# Side-chain fit between a minibinder and a Brassica adaptin-like domain

Burying a nonpolar surface without stranding the charges beside it is the chemical problem posed by this site, where helices bearing phenylalanine, leucine and valine also present lysine and arginine. The target was a clathrin/coatomer adaptor adaptin-like N-terminal domain-containing protein from Brassica, possibly a single domain of it, and the binder had 90 residues. All structures and outcomes were computed, and binding was never measured.

Target sequence: MASPGFTDVFAALVSVINAKFPEVAELLLKRIVSLMTSQVAEEIIALEIVSVLLETPTDDSVEVAVGFVTECGAMLQEKDCMVNYYF

Starting binder: HKEAKKLLKKGYKVNRKIKRAEANEDEGSEEELEELREEAIEIAVDLIEYLFREGSANGLMEVANAFKNSDDLYDAQGALMRIVRRRLAQ

Computed backbone of the complex, before any changes:
């Protein structure tokens, strides 16, 4: 059985929006990154979204993936903070 | 549910204002339409964030299809609001 997962569907949605209304996609990515930053345990979802976007790359999906990584920079670069304090 | 209902009320108000401004055709309406467009974008993003927090892949898929089939941001936002309203009724 092969049905789209939540992350796959979200990545596809952002790619569709970015192709037609890039200003909407930009604001949406900032909001989702802000949500993920407040919930540290959601880092894996961010990495999974980037992986889905890059799986079948287009100019739009690559642009979205780059924007996502840029906005997630502080969250992703502080990954060792979780490891150091949670043991 | 209360936050989503508040967003839907905002969206309906903005859409009515846009339709009135487009029908008006005076010089002031261009600035009003730009402000309303920015508000419509924020409401659309808020509604998509709501669906993201719900974790509903089906809801997000319906939205993706609505955006694919829409040539106008306001049509896409209208479809988005209908999707959210339908899911709140469930």
């Amino acid at each position: 059985m092969a049905s789209p997962g939540f992350t796959d569907v979200f990545a596809a949605l952002v790619s569709v929006i970015n192709a037609k209304f890039p200003e909407v996609a930009e604001l949406l990515l900032k909001r989702i990154v802000s949500l993920m930053t407040s919930q540290v345990a959601e880092e894996i979802i961010a990495l999974e979204i980037v992986s889905v976007l890059l799986e079948t790359p287009t100019d739009d999906s690559v642009e979205v993936a780059v924007g996502f990584v840029t906005e997630c920079g502080a969250m992703l670069q502080e990954k060792d903070c979780m490891v150091n304090y949670y043991f | 549910h209360k936050e989503a209902k508040k967003l839907l009320k905002k969206g309906y108000k903005v859409n009515r204002k846009i339709k009135r401004a487009e029908a008006n055709e005076d010089e002031g309406s261009e600035e009003e339409l730009e402000e309303l467009r920015e508000e419509a974008i924020e409401i659309a993003v808020d509604l998509i964030e709501y669906l993201f927090r719900e974790g509903s892949a089906n809801g997000l898929m319906e939205v993706a299809n609505a955006f694919k089939n829409s040539d106008d941001l306001y049509d896409a936002q209208g479809a988005l609001m209908r999707i959210v309203r339908r899911r709140l009724a469930q």

All mutations were in the binder, and each variant was compared with the running best, initially the starting design.

## Helix 3 and its neighbors

The first variant combined Glu42Ser, Ala57Lys, Met61Arg and Ser70Gly. Glu42 had grazed target Leu27, Ala57 and Met61 had rested on target Phe6 and Val9 respectively, and the Ser70 backbone had hydrogen-bonded to target Lys20. The set was predicted to be neutral. Lys57 and Arg61 both lay against Val9, probably through their aliphatic stems, and Gly70 kept the backbone bond.

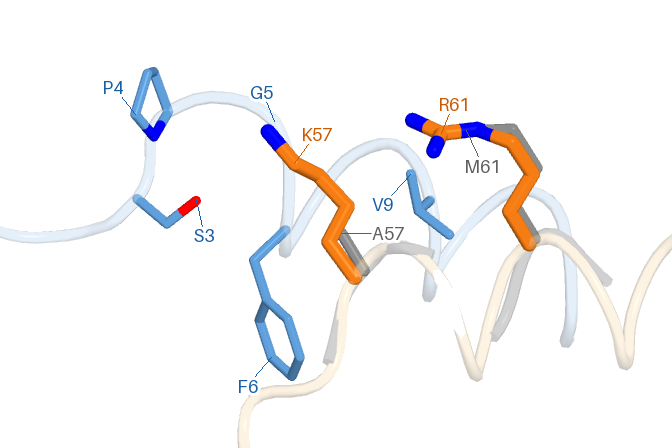
Ala57Lys and Met61Arg near target Phe6 and Val9, with old side chains gray, new ones orange and target residues blue. The close-ups each come from a single predicted structure, whose polar contacts are dashed; the discussion ignores those that don't recur across predictions.

Glu42Leu, Leu60Tyr, Ala64Ile and Asn69Asp came next. Leu60 had covered target Phe6, Phe10 and Leu13, Ala64 had met Leu13, and Glu42 and Asn69 were peripheral. The variant ranked far worse, and no reliable binding arrangement emerged. Two enlarged side chains may have crowded target Leu13.

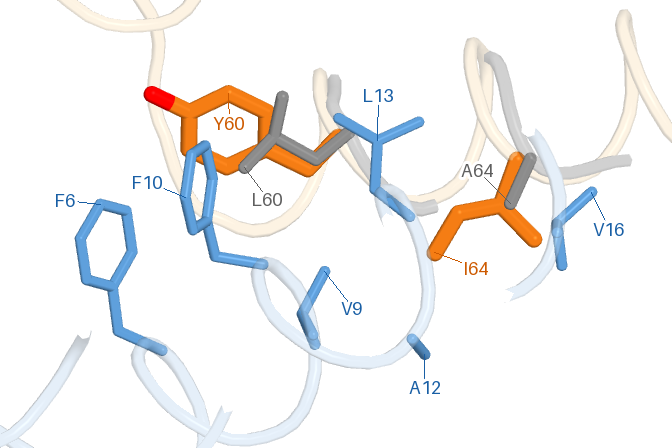
Leu60Tyr and Ala64Ile beside target Phe6, Phe10 and Leu13.

Lys68Asp reversed the charge of a residue whose backbone bonded to target Lys20. Predicted binding was essentially unchanged. Asp68 made the same bond, suggesting that the main chain mattered more here than the charge.

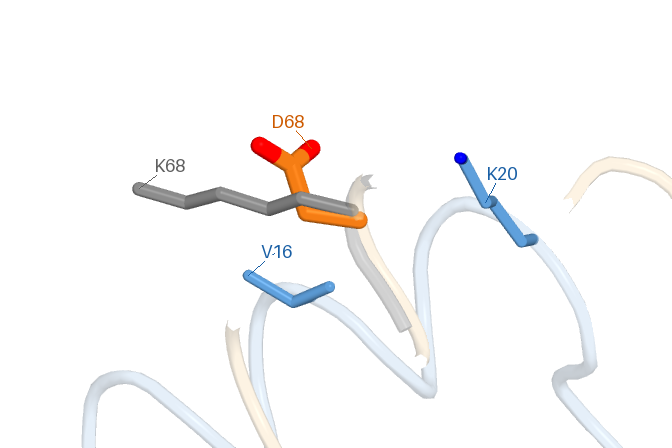
Lys68Asp with target Val16 and Lys20.

## The contacts along helices 2 to 4

Phe52Ile, Met61Phe, Leu73Pro and Ala76Gln were introduced together. Phe52 had nestled among target Phe6, Phe10, Ile32 and Leu35, Met61 had met Val9, and Leu73 and, faintly, Ala76 had touched Phe21. The predicted effect was negative, and the binder's placement became uncertain. Either the lost ring or a proline disturbing helix 4 could have contributed.

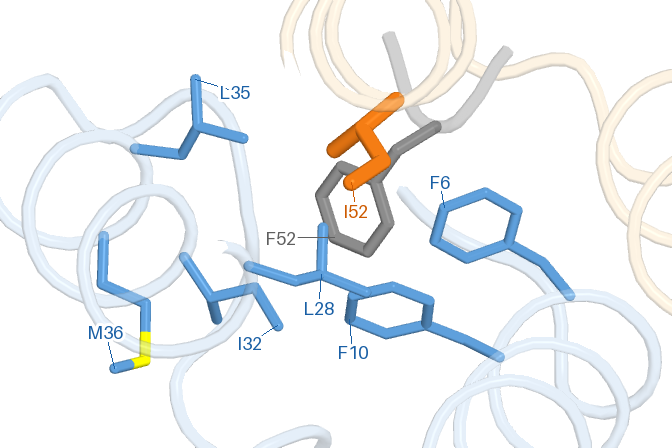
Phe52Ile among target Phe6, Phe10, Ile32 and Leu35.

Another variant carried Glu42Met, Leu60Glu, Phe67His and Asp72Glu. Besides the nonpolar contacts of Leu60, this altered Phe67, which had lain against target Ile17 and Phe21, and two marginal residues. It ranked worse. The binder docked differently, with Glu60 making no stable contact and His67 retaining only Phe21, plausibly because polar groups suited this hydrophobic surface poorly.

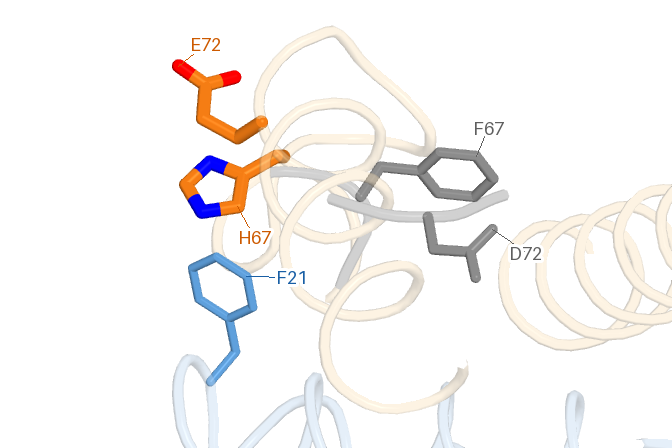
Phe67His and Asp72Glu near target Phe21, with the old binder laid onto the new pose.

Leu51Val, Phe52Trp, Ser56Thr and Val63Ile were chemically conservative. Phe52 had occupied its nonpolar hollow, Val63 had met target Leu13, Ser56 had brushed Phe6, and Leu51 had lacked a partner. The ranking hardly moved. Trp52 kept target Phe6, Phe10 and Leu35 and exchanged Ile32 for Val40, Ala41 and Ile45, so a larger ring apparently fitted.

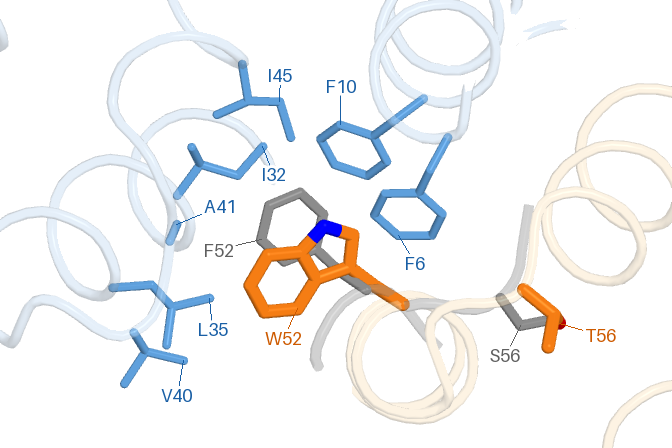
Phe52Trp and Ser56Thr with target Phe6, Phe10, Leu35 and Ile45.

## The rim of the interface

Ala57Ser added a hydroxyl where alanine had rested on target Phe6. It was predicted to be beneficial and became the running best. Ser57 hydrogen-bonded to the Phe6 backbone, while binder Glu49 gained packing against target Arg31 and Leu35. The new bond may have steadied this edge.

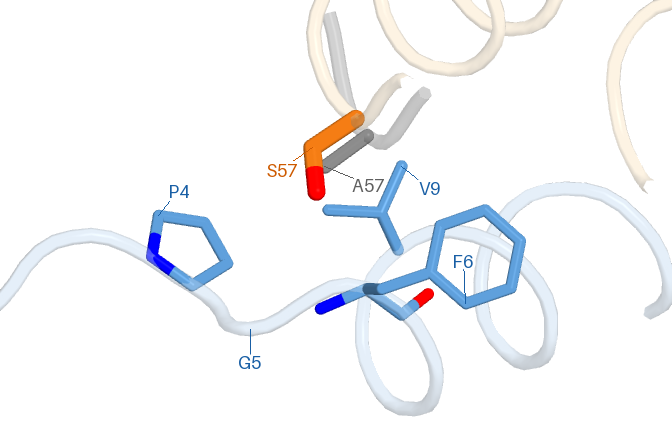
Ala57Ser beside target Gly5, Phe6 and Val9.

Ile41Ser, Met61Ala, Gly78Met and Arg86Lys followed. Ile41 had contacted target Glu23 and Val24, Met61 had touched Val9, and the other two had no steady partners. Predicted binding was stronger, and all four were carried forward. Ser41 and Ala61 only skimmed the target, binder Arg37 lost its salt bridge to target Glu23, and binder Leu73 reached target Val24. These contacts did not explain the gain, although replacing glycine may have stabilized helix 4.

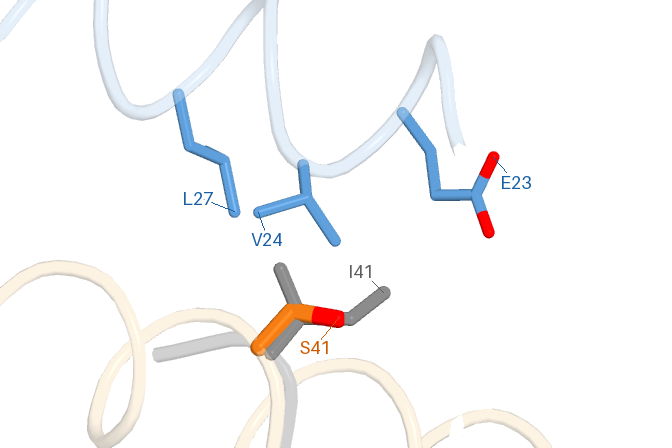
Ile41Ser near target Glu23, Val24 and Leu27.

Ala4Pro, Leu47Gln, Ser57Ala and Val63Ala were then combined. Ser57 by now sat against target Phe6 and Val9, Val63 met Leu13, and Ala4 and Leu47 made no lasting target contact. The variant ranked better and became the running best. Ala57 made only slight contact, Ala63 still touched target Leu13, and binder Phe67 now joined it there. The smaller residue may have allowed closer seating, though no mutation was isolated; the Ser57 hydroxyl was evidently dispensable in this background.

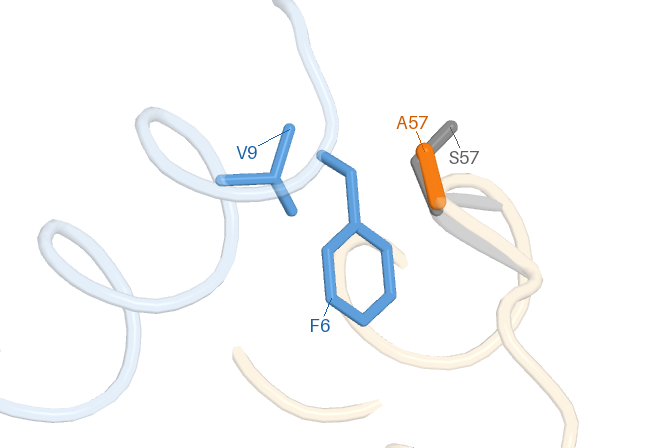
Ser57Ala with target Phe6 and Val9.

## The surface around target Phe6, Phe10 and Arg31

Asp46Tyr, Leu60Tyr, Lys68Arg and Asn69Gly altered a salt bridge to target Arg31, the leucine on target Phe6 and Phe10, and two residues beside target Lys20. The predicted effect was strongly negative. Tyr60 reached more target residues, adding Val9 and Leu13, but the Asp46 salt bridge vanished and binder Arg53 approached target Arg31. Charge repulsion and crowding were both plausible causes.

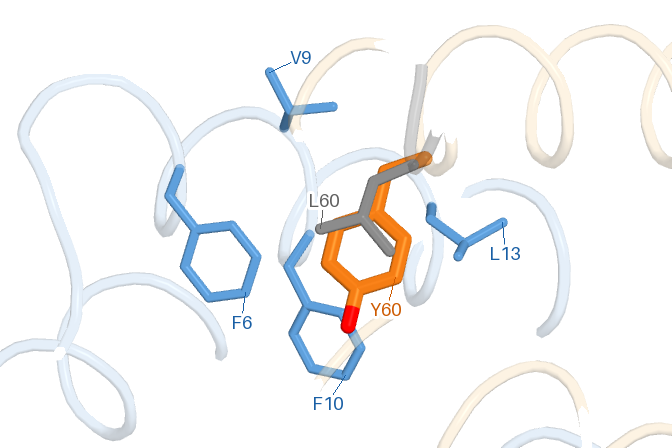
Leu60Tyr against target Phe6, Val9, Phe10 and Leu13.

The next variant bore Phe52His, Arg53Asp, Leu60Glu and Ala61Gly. Phe52 now contacted target Phe6, Phe10, Leu35, Ala41 and Ile45; Arg53 lay on Val40, Leu60 on both phenylalanines, and Ala61 lightly on Val9. Predicted binding was much weaker. His52 kept only Phe6, Glu60 only Phe10, and Asp53 disengaged. Placing a carboxylate against an aromatic ring probably compounded the lost packing.

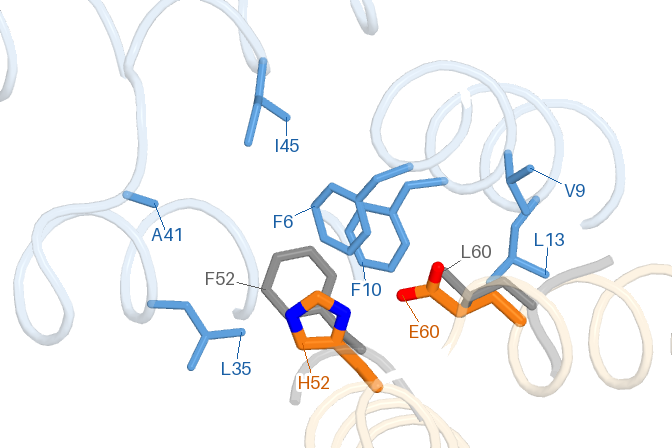
Phe52His and Leu60Glu near target Phe6, Phe10 and Leu35.

Phe52Met changed only the ring that filled this hollow. It was predicted to be deleterious. Met52 retained target Phe6, Phe10 and Leu35 but missed Ala41 and Ile45, suggesting that a flexible nonpolar chain could not replace a broad aromatic face.

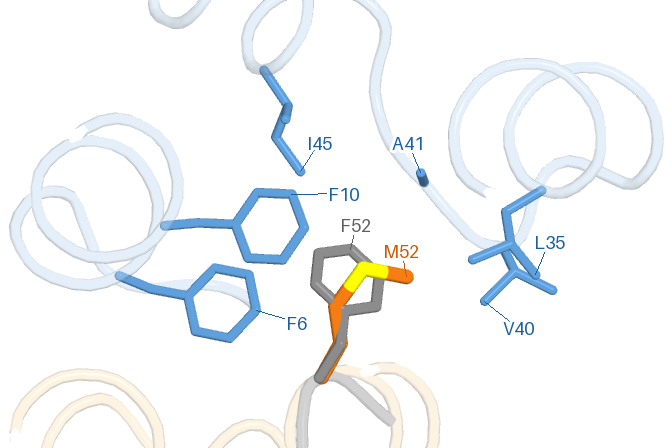
Phe52Met among target Phe6, Phe10, Leu35, Ala41 and Ile45.

Ser41Leu, Phe52Ser, Arg53Asp and Ala63Ile involved the same hollow, the neighboring contact with target Val40, and small residues near target Val24 and Leu13. This variant ranked far worse. Leu41 packed against target Glu23 and Val24, and Ile63 against Leu13, but Ser52 scarcely reached the phenylalanines and Asp53 lost Val40. Added bulk elsewhere apparently could not compensate for the emptied hollow.

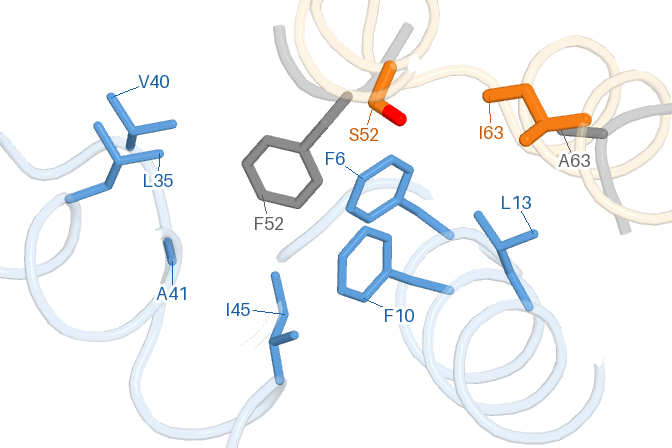
Phe52Ser and Ala63Ile with target Phe6, Phe10 and Leu13.

Ser41Ile, Phe52Leu, Arg53Glu and Lys68Met again replaced the residues in the hollow and on target Val40, along with those by target Val24 and Lys20. The combination was predicted to be strongly deleterious. Ile41 regained its original contacts and Met68 reached target Val16, yet Leu52 held only Phe6 and Phe10, and Glu53 just brushed Leu35 and Val40. Incomplete filling was again a likely contributor.

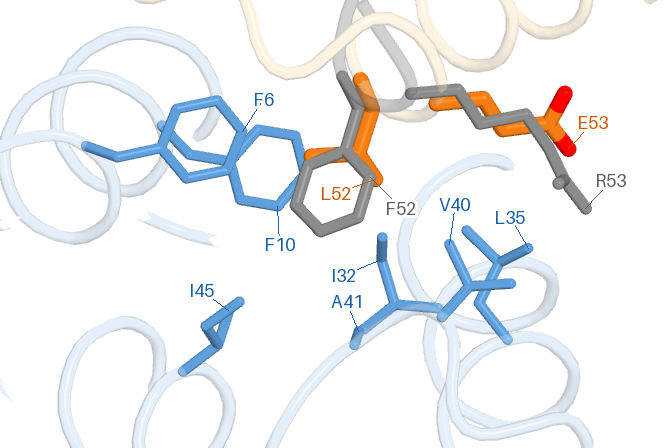
Phe52Leu and Arg53Glu beside target Phe6, Phe10, Leu35 and Val40.

## The helix contacts and adjoining loops

Glu42Asp, Ile48Leu, Gly55Ser and Leu60Gly were tested together. Ile48 had contacted target Leu13 and Leu28, Leu60 had covered Phe6 and Phe10, and Glu42 and Gly55 had been marginal. Predicted binding was weaker. Leu48 traded Leu13 for Ile17, and Ser55 gained a backbone hydrogen bond to target Ser3, but Gly60 left both phenylalanines. Glycine probably opened a cavity and loosened helix 3.

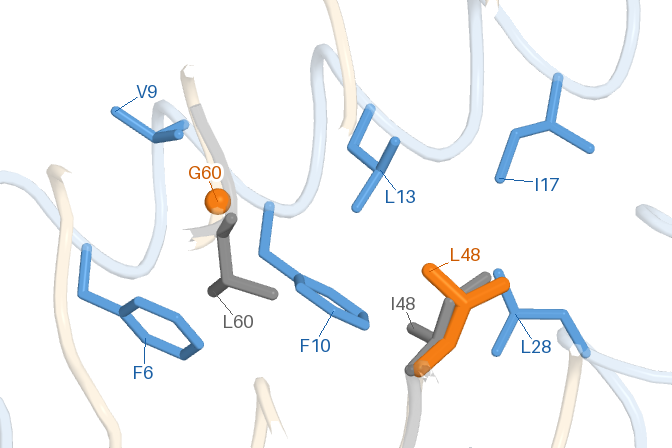
Ile48Leu and Leu60Gly near target Phe10, Leu13, Ile17 and Leu28.

Glu25Gly affected a loop residue with no persistent target contact. The predicted effect was negligible, and the running best stood. Gly25 also stayed clear of the target. Binder Phe67 lost target Leu13 even here, so that contact was probably not decisive.

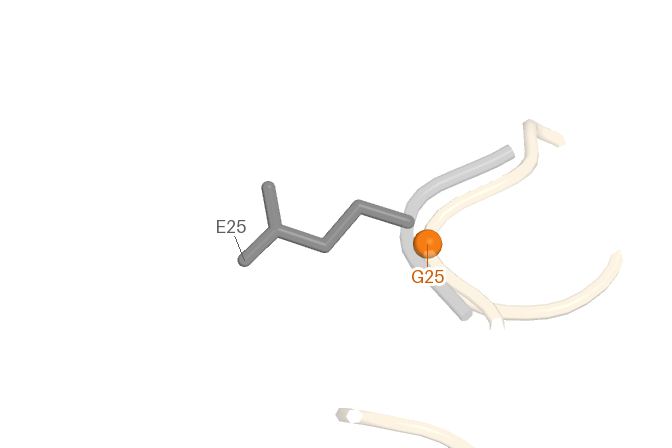
Glu25Gly, with no target residue close enough to be drawn.

## What the predictions favor

The best design overall came from the ninth variant and carried Ala4Pro, Ile41Ser, Leu47Gln, Met61Ala, Val63Ala, Gly78Met and Arg86Lys, with position 57 back at alanine. It ranked far better than the start, and its interface was predicted with confidence.

Final binder: HKEPKKLLKKGYKVNRKIKRAEANEDEGSEEELEELREEASEIAVDQIEYLFREGSANGLAEAANAFKNSDDLYDAQMALMRIVRKRLAQ

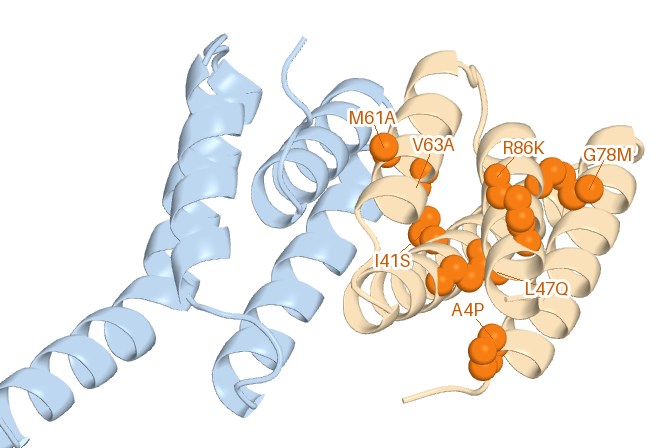
The final complex, with the target pale blue, the binder pale orange and side chains that differ from the start as orange spheres.

The predictions favored a large aromatic residue at binder position 52, phenylalanine or possibly tryptophan, among target Phe6, Phe10, Leu35 and Ile45. They also favored leucine at 60, where every variant with tyrosine, glutamate or glycine ranked worse, although each carried other mutations. Binder Val45, Ile48, Phe67 and Leu73 extended the nonpolar contact to target Leu28, Leu13, Ile17 and Phe21, while small residues sufficed at binder positions 41, 57, 61, 63 and 64.

At the margins, the preferred design paired acidic Asp46 and Glu49 with target Arg31, laid Arg53 on target Val40, and offered the backbone at the end of helix 3 to target Lys20. The changes to avoid, on this computed evidence, were smaller or polar residues at 52, charge or a poor size match at 60 and, less certainly, loss of the acid at 46.